Client: Which surface of the target does this antibody Fv cover?

The target, a formate dehydrogenase sequence from unclassified Porticoccaceae: MSESKLQRLVDMINQIALNMSANGGEQMVADQVAQHLEKFWAPPMKALITQQPLGVDIGLTPIAQIAVQSLLKIQQAKLD

The starting design: VH: QVQLVQSGPEVKKPGASVKVSCKASGYNFTIYYISWVRQAPGQGLEWLGWILAYFDHTNYAQKFQGRVTMTTDTSTSTASMELRSLRSDDTAVYYCARLRYRAIEGGGGPYASWFDPWGQGTLVTVSS VL: DIQMTQSPVSLSASVGDRVTITCRASQSISNDLNWYQQKPGRAPKLLIYYTSRLQTGGPSRFSGRGSETEFSLTISSLQPEDFATYYCQQLFGFPVTFGQGTKLEIK

The predicted pose of the binder on its target:
């Protein structure tokens, strides 16, 4: 998958997190972003965004980074 | 202002195909699914499926699987729905609608989602 | 598929009446239930989302309640502009499904 596809996914997650922003805590919003991605995104899209090396800055906002971590936990729980 | 503007009415014969377009404006087209819903005369609402731009990620209702194709053109912010092998019972008003979503503060459940706005509708008439 | 059953199918009422419309899901949908209003010749319009949240700018006489499988829409004092068809909708599972509609007519 090309770098342009990853950058599009990063842009999408950042904008989804912005649209879901609320007066609640950052973790709560991030968890709800993760639920959105899990429900609506195709498996290859979710795989690409969750399989990036730890600590590499791909351009996710702080809330979006937490959302990707939450999504990864959801996916790992399904394997267990 | 957020708007969805649909193509004009169509009259088709059984066995033909129809393509209805939906032009979006006033928001970021690429982060929201566009849903397609139809309403036969005097009847209720029936969901056909939806599409997300960029990846053309679709989810079709099983009833329409194999007969429907949804596409997007991000350069014109336009979604299209093609329904093939038309029958008389496909006569309906076809709507596009944006899937909207928001975090729910203080709730125990997931985020909320709904359709807003809707296009004005496109009448498709299938008759011999 | 998750079936959404509305009751009543049709209702006649007078201006000023309190009206309640119910919507039943064939399985739990948590609170993922929306209500739409549709006037003749017009597209549906969001009225209430997530069971009870009134759309911004919507009239306060509309309220929603329920959870899981049982939901209702109440109009506390019916106005002339409220005569329309009302649809509930679930977005919990796929395919997305609507109730069959409740037509509210002036008496």
């Amino acid at each position: 998958m090309s770098e342009s596809k990853l950058q599009r996914l990063v842009d999408m997650i950042n904008q989804i997190a912005l649209n879901m922003s609320a007066n609640g805590g950052e973790q709560m919003v991030a968890d709800q972003v993760a639920q959105h991605l899990e429900k609506f995104w195709a498996p290859p899209m979710k795989a690409l965004i969750t399989q990036q090396p730890l600590g590499v800055d791909i351009g996710l906002t702080p809330i979006a980074q937490i959302a990707v971590q939450s999504l990864l936990k959801i996916q790992q729980a399904k394997l267990d | 202002q957020v708007q969805l503007v649909q193509s004009g009415p169509e009259v088709k014969k059984p066995g033909a195909s129809v393509k209805v377009s939906c032009k979006a404006s006033g928001y970021n087209f690429t982060i929201y699914y566009i849903s397609w819903v139809r309403q036969a005369p005097g009847q209720g609402l029936e969901w056909l499926g939806w599409i997300l731009a960029y990846f053309d990620h679709t989810n079709y209702a099983q009833k329409f699987q194999g007969r429907v194709t949804m596409t997007t053109d991000t350069s014109t912010s336009t979604a299209s729905m093609e329904l093939r092998s038309l029958r008389s019972d496909d006569t309906a008003v076809y709507y596009c609608a944006r899937l909207r979503y928001r975090a729910i503060e203080g709730g125990g459940g997931p985020y909320a989602s709904w359709f807003d706005p809707w296009g004005q509708g496109t009448l498709v008439t299938v008759s011999s | 598929d998750i079936q959404m059953t509305q009751s009543p199918v049709s209702l006649s009422a007078s201006v000023g009446d309190r009206v309640t419309i119910t919507c039943r899901a064939s399985q739990s949908i948590s609170n993922d239930l929306n209500w739409y209003q549709q006037k003749p010749g017009r597209a549906p319009k969001l009225l209430i989302y997530y069971t009870s949240r009134l759309q911004t700018g919507g009239p306060s006489r509309f309220s929603g309640r329920g959870s899981e499988t049982e939901f209702s829409l109440t109009i506390s004092s019916l106005q002339p502009e409220d005569f329309a068809t009302y649809y509930c909708q679930q977005l919990f599972g796929f395919p997305v499904t609507f109730g069959q509609g409740t037509k509210l007519e002036i008496k």

Consultant: A mostly helical face, from Lys5 to Met45. Hydrophobic residues such as Met12, Met20 and Phe40 lie among polar ones such as Gln15, Asn19 and Lys39. Binder residues are marked VH or VL and numbered sequentially along each chain; unmarked residues are the target's. Every structure and outcome here is a computer prediction, with nothing measured.

Client: VH Tyr33 rests against Phe40 and hydrogen-bonds to its backbone. Does Tyr33Phe weaken the hold?

Consultant: No, the predicted hold becomes much firmer, making this the running best. The ring still meets Phe40, while VH Tyr54 and VH Phe55 lose touch with Met12. Perhaps the hydroxyl's bond does not repay the cost of burying it.

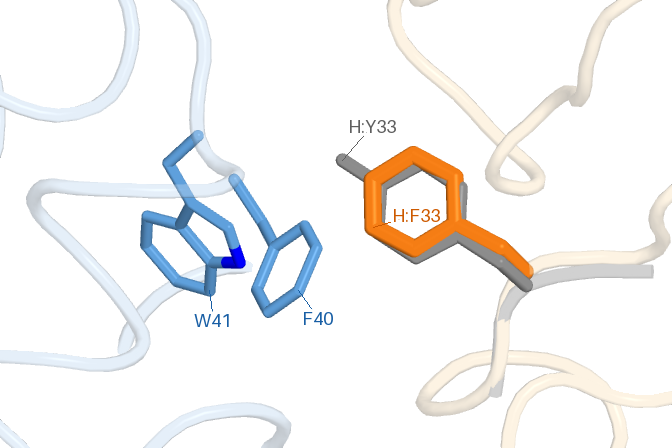
VH Tyr33Phe beside Phe40 and Trp41, with the old side chain gray, the new one orange and target residues blue. Here and below, any dashes link polar atoms that lie close in one sampled model; the text counts only contacts that most of the models share.

Client: VH Glu105 grazes Met28. Would I regret ordering Glu105Pro?

Consultant: Probably; predicted binding gets worse. Proline makes no lasting target contact and may constrain CDR-H3 awkwardly.

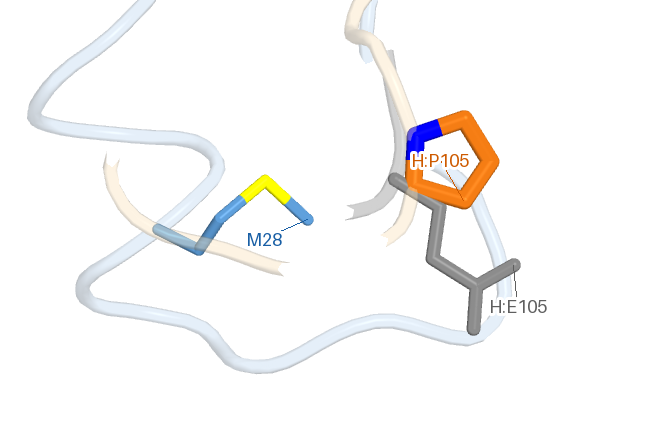
VH Glu105Pro with Met28.

Client: VH Ser113 only brushes Phe40. Is Ser113Ala an improvement?

Consultant: No, a large predicted regression, with no reliable placement of the binder. So faint a contact doesn't explain that; the hydroxyl may support the loop's shape.

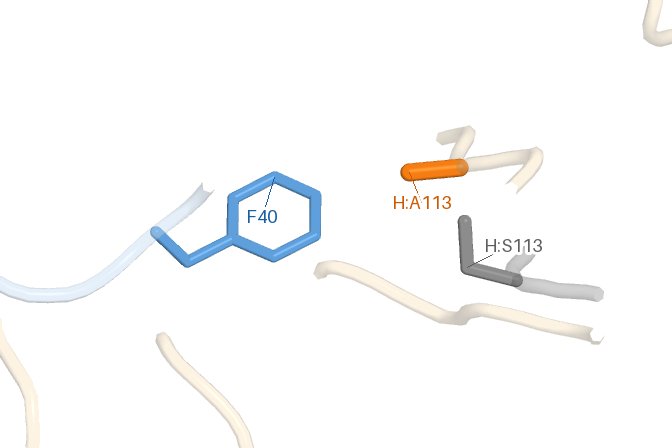
VH Ser113Ala with Phe40.

Client: VH Ile31 touches Met12, Gln15, Ile16 and Asn19, VH Arg100 skims Asn19, and VH Ala112 has no steady contact. Does Ile31Thr + Arg100Asp + Ala112Gly loosen the grip?

Consultant: No, the modelled grip tightens, and all three carry forward. VH Thr31 keeps the first three contacts and hydrogen-bonds to Asn19, as VH Tyr101 now does too. The other two new residues stay off the target. Better pairing of the Asn19 amide may help, but no one substitution can take the credit.

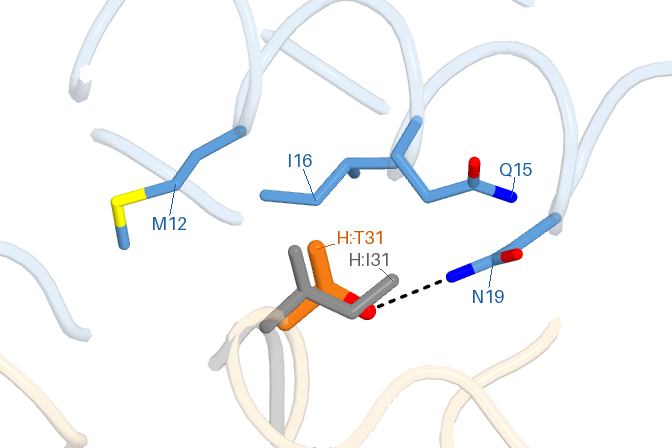
VH Ile31Thr with Met12, Gln15, Ile16 and Asn19.

Client: VH Tyr32 hydrogen-bonds to Asn19, VH Leu52 lies against Met12, and the VH Gly109 backbone bonds to Gln35. Would I regret Tyr32Leu + Leu52Phe + Gly109Asp?

Consultant: Probably; predicted binding is far worse, with no dependable arrangement of the complex. A lost hydroxyl, added bulk or a less flexible loop could each be responsible.

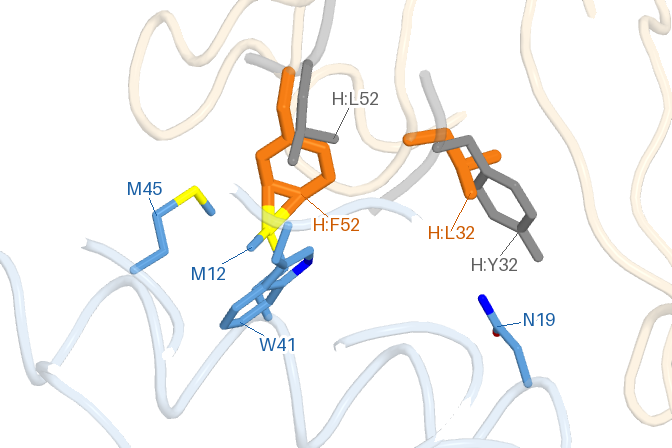
VH Leu52Phe and VH Tyr32Leu with Met12, Asn19, Trp41 and Met45.

Client: VH Tyr101 spans Ile16, Asn19, Met20 and His36, with that bond to Asn19. Does Tyr101Pro improve binding?

Consultant: No, the prediction falls sharply and the binder's position is uncertain. Proline has neither the reach nor the hydroxyl that this site seems to use.

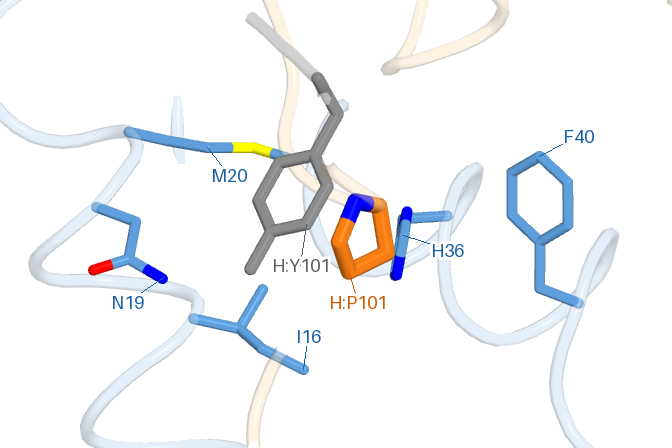
VH Tyr101Pro, laid onto the earlier design's pose, with Ile16, Asn19, Met20, His36 and Phe40.

Client: VH Gly106 just reaches Met28. Does Gly106Ser reduce the hold?

Consultant: Yes, the computed hold is reduced, although serine meets Asn23. The loop may prefer glycine's backbone freedom.

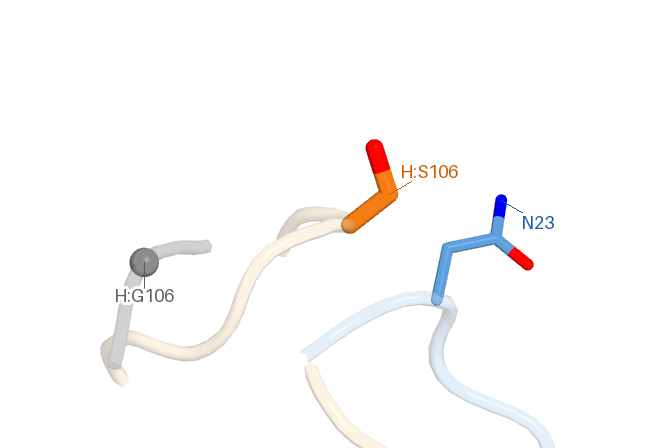
VH Gly106Ser with Asn23, the old binder laid onto the new pose.

Client: Back to VH Tyr101, between Ile16, Asn19, Met20 and His36. Would I regret Tyr101His?

Consultant: Probably; expected binding drops steeply, and no convincing pose emerges. A shorter, more polar ring presumably cannot both cover the hydrophobic patch and reach Asn19.

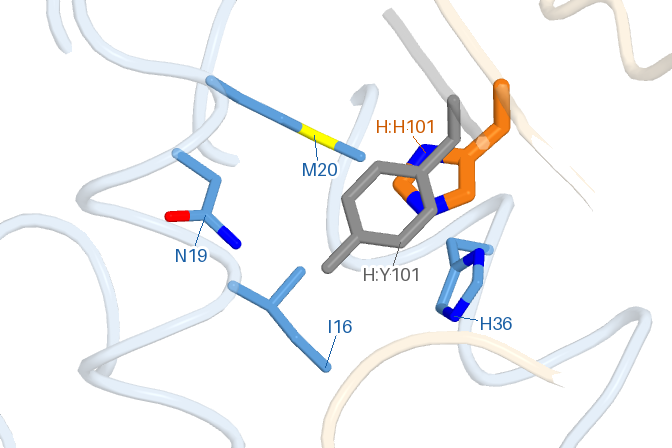
VH Tyr101His with Ile16, Asn19, Met20 and His36.

Client: VL Phe92 is in faint contact with Lys39. Is Phe92Val a step forward?

Consultant: No, a predicted step back. Valine brushes Lys39 too, while VH Thr31 loses Met12. The local contacts offer no clear explanation.

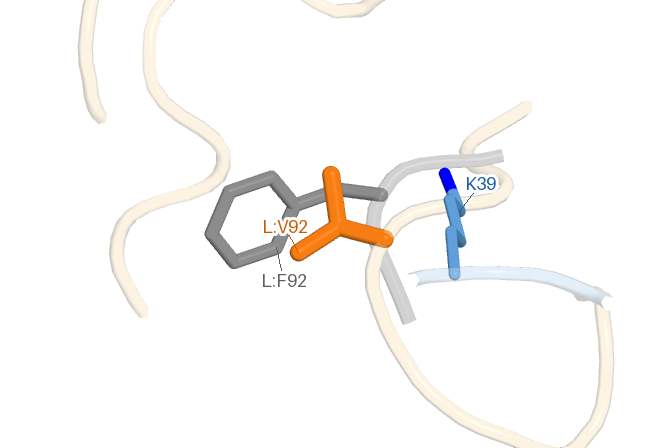
VL Phe92Val with Lys39.

Client: VL Asp32 forms a salt bridge with Lys39. Does Asp32Thr weaken the hold?

Consultant: Yes, greatly, in the prediction. The binder sits differently, with threonine against the target's Leu54. The charge pair probably helps fix its orientation.

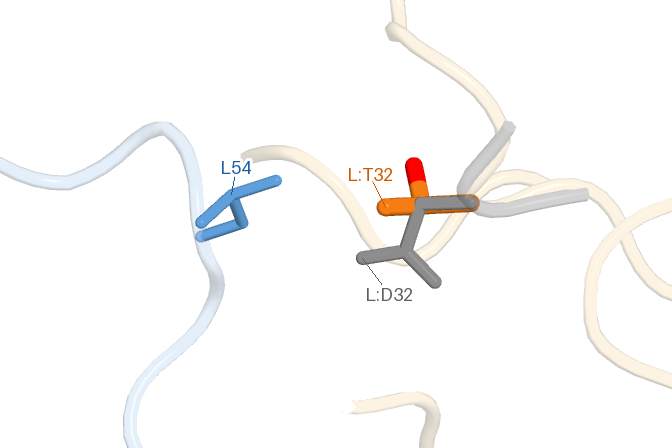
VL Asp32Thr with the target's Leu54, the old binder laid onto the new pose.

Client: VH Trp50 leans on Phe40, VH Tyr101 bonds to Asn19 amid its other contacts, and VH Gly106 grazes Met28. Would I regret Trp50Val + Tyr101Phe + Gly106Met?

Consultant: Probably; modelled binding is far worse. Valine falls short of the target, and methionine meets Asn23. Phenylalanine keeps Ile16, Met20 and His36 but loses Asn19, and VH Thr31 loses its bond there too. Less cover for Phe40 and fewer partners for Asn19 are both plausible causes, which this variant cannot separate.

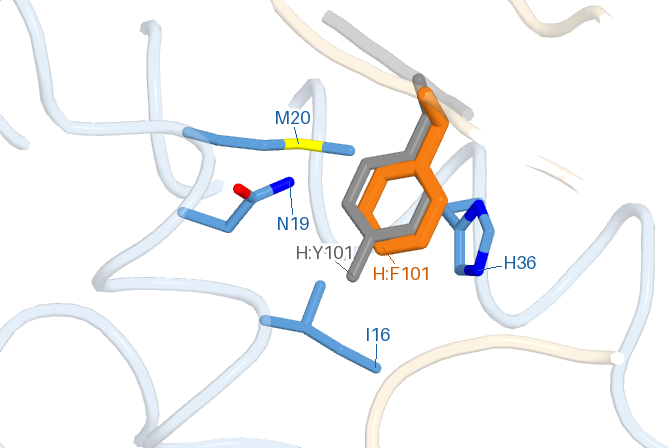
VH Tyr101Phe with Ile16, Asn19, Met20 and His36.

Client: VH Thr31 touches Met12, Gln15 and Ile16 and bonds to Asn19. Is Thr31Ser an improvement?

Consultant: Yes, a predicted improvement, and the new running best. Serine gives up Met12 and Ile16 but keeps Gln15 and the Asn19 bond, while VH Tyr111 gains contact with Gln32. The hydroxyl seems to be the useful part, and dropping the methyl may ease the fit.

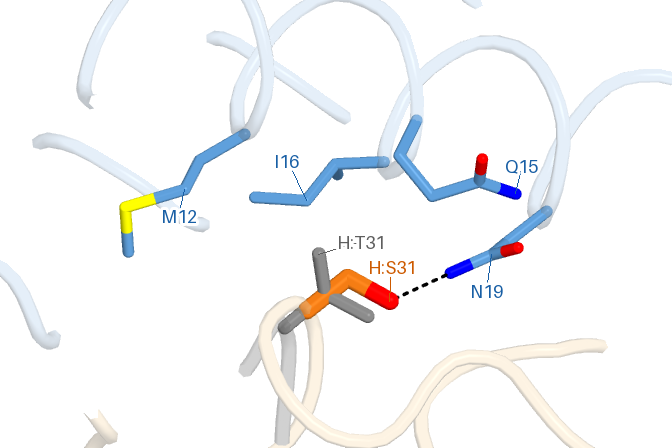
VH Thr31Ser with Met12, Gln15, Ile16 and Asn19.

Client: VH Asn28 sits against Gln15. Does Asn28Gln reduce the hold?

Consultant: Yes, the predicted hold is much reduced. Glutamine still meets Gln15, so the contacts leave this unexplained.

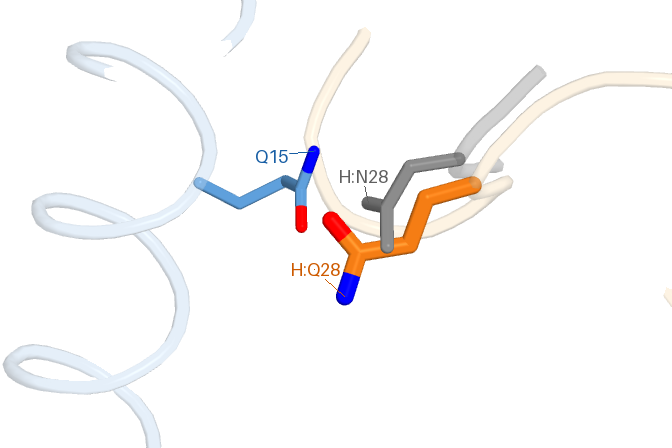
VH Asn28Gln with Gln15.

Client: VH Ser31 now touches Gln15 and bonds to Asn19. Would I regret Ser31Asn?

Consultant: Probably; computed binding is much worse. Asparagine only skims Met12 and Gln15, the Asn19 bond is gone, and VH Asn28 and VH Tyr32 lose contacts too. The larger amide may push CDR-H1 off the helix.

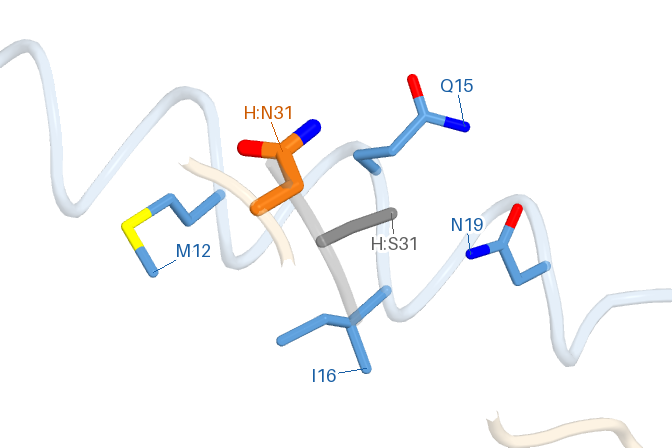
VH Ser31Asn with Met12, Gln15, Ile16 and Asn19.

Client: From that same serine, beside Gln15 and Asn19, is Ser31Lys an improvement?

Consultant: No, a large predicted regression, without a trustworthy pose. A long, charged side chain probably cannot fit where a small hydroxyl does.

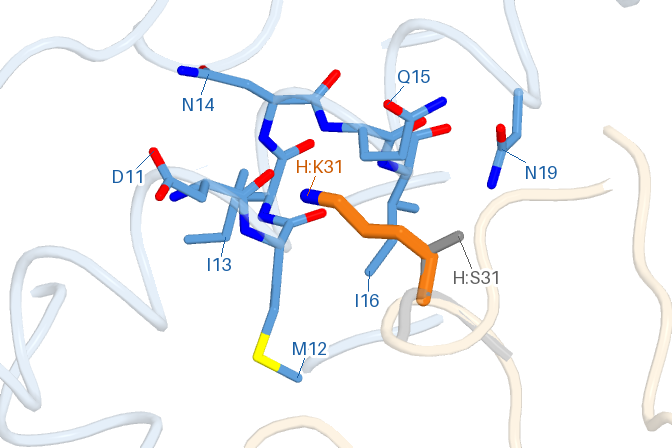
VH Ser31Lys, laid onto the earlier design's pose, with the target stretch from Asp11 to Ile16 and Asn19.

Client: VH Ala53 hardly reaches Met12. Does Ala53Leu loosen the grip?

Consultant: Yes, the modelled grip is far weaker and the placement uncertain. Leucine may crowd CDR-H2 itself.

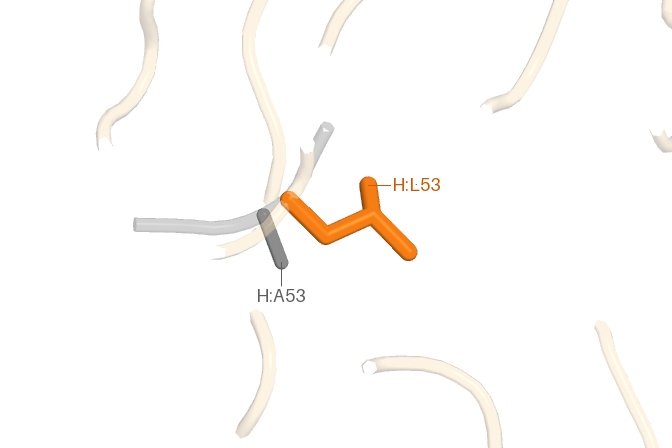
VH Ala53Leu, laid onto the earlier design's pose, with no target residue close enough to draw.

Client: VH Gly108 brushes Met28 and VH Ser113 touches Phe40. VH Tyr111 covers Met20, Gln32, Gln35, His36 and Phe40, and hydrogen-bonds to His36. Would I regret Gly108Leu + Tyr111Phe + Ser113Ile?

Consultant: Probably; predicted binding falls a long way, with no settled pose. Two hydroxyls go and bulk is added. Changing VH Ser113 alone was already costly, so the tyrosine substitution need not be the cause.

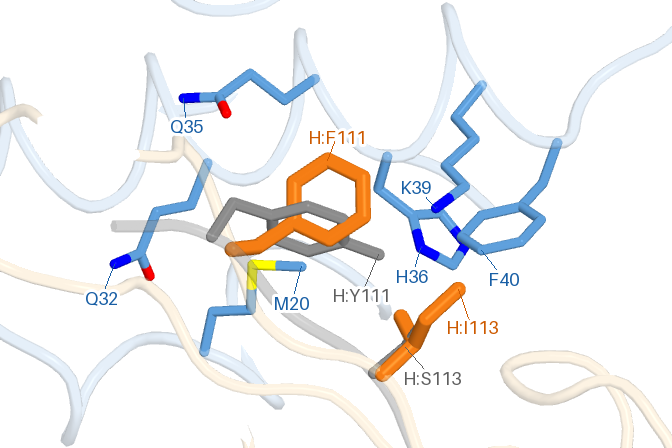
VH Tyr111Phe and VH Ser113Ile, laid onto the earlier design's pose, with Met20, Gln32, Gln35, His36, Lys39 and Phe40.

Client: VH Tyr101 still contacts Ile16, Asn19, Met20 and His36. Does Tyr101Val improve binding?

Consultant: No, it is a large predicted regression. Valine keeps only His36, and VH Ser31 loses its Asn19 bond. New backbone bonds from VH Gly109 to Asn23 and VL Phe92 to Lys39 apparently cannot make up for the missing ring and hydroxyl.

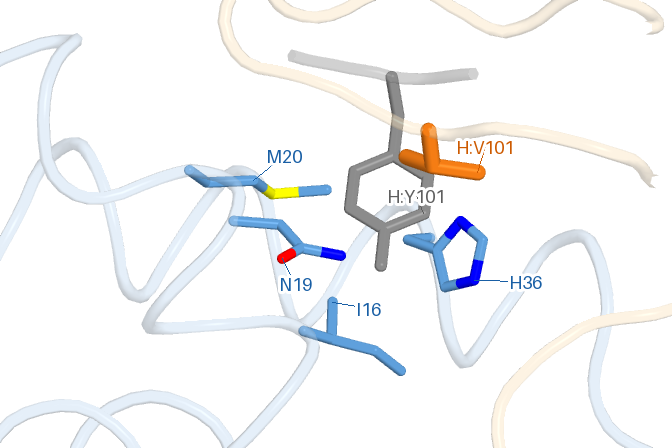
VH Tyr101Val with Ile16, Asn19, Met20 and His36.

Client: Which design is best overall?

Consultant: The one carrying VH Ile31Ser + Tyr33Phe + Arg100Asp + Ala112Gly. It is predicted to bind far better than the start, with a confidently modelled interface.

Its sequence: VH: QVQLVQSGPEVKKPGASVKVSCKASGYNFTSYFISWVRQAPGQGLEWLGWILAYFDHTNYAQKFQGRVTMTTDTSTSTASMELRSLRSDDTAVYYCARLDYRAIEGGGGPYGSWFDPWGQGTLVTVSS VL: DIQMTQSPVSLSASVGDRVTITCRASQSISNDLNWYQQKPGRAPKLLIYYTSRLQTGGPSRFSGRGSETEFSLTISSLQPEDFATYYCQQLFGFPVTFGQGTKLEIK

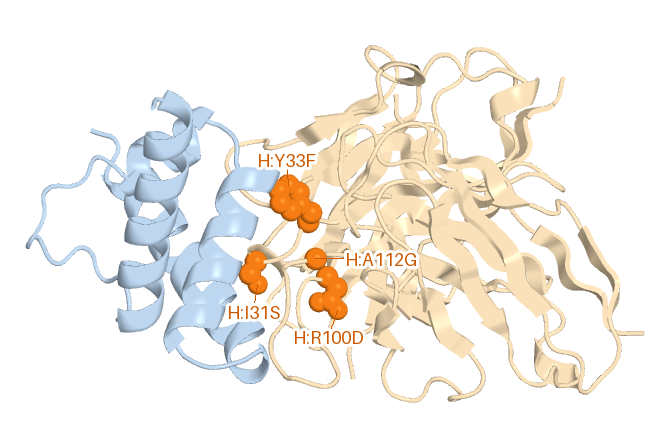
The final complex, with the target pale blue, the binder pale orange and side chains that differ from the start as orange spheres.

Client: So what does this target want from a binder?

Consultant: The predictions favor hydrophobic cover for Phe40, with phenylalanine rather than tyrosine at VH 33, alongside VH Trp50, VH Leu99 and VL Phe94. They favor hydroxyls around Asn19, from a small serine at VH 31 and tyrosines at VH 32 and 101. VH Tyr101 also covers Ile16, Met20 and His36, neighboring VH Tyr111 bonds to His36, and Lys39 wants the negative charge of VL Asp32. VH Leu52, Tyr54, Phe55 and His57 cover the patch around Arg8, Met12 and Met45, though none is varied alone.

They disfavor bulk at VH 31 and 53, every replacement tried for VH Tyr101, and losing the salt bridge. They also favor keeping VH Asn28, Glu105, Gly106 and Ser113 and VL Phe92, where even modest contacts do not make substitution safe.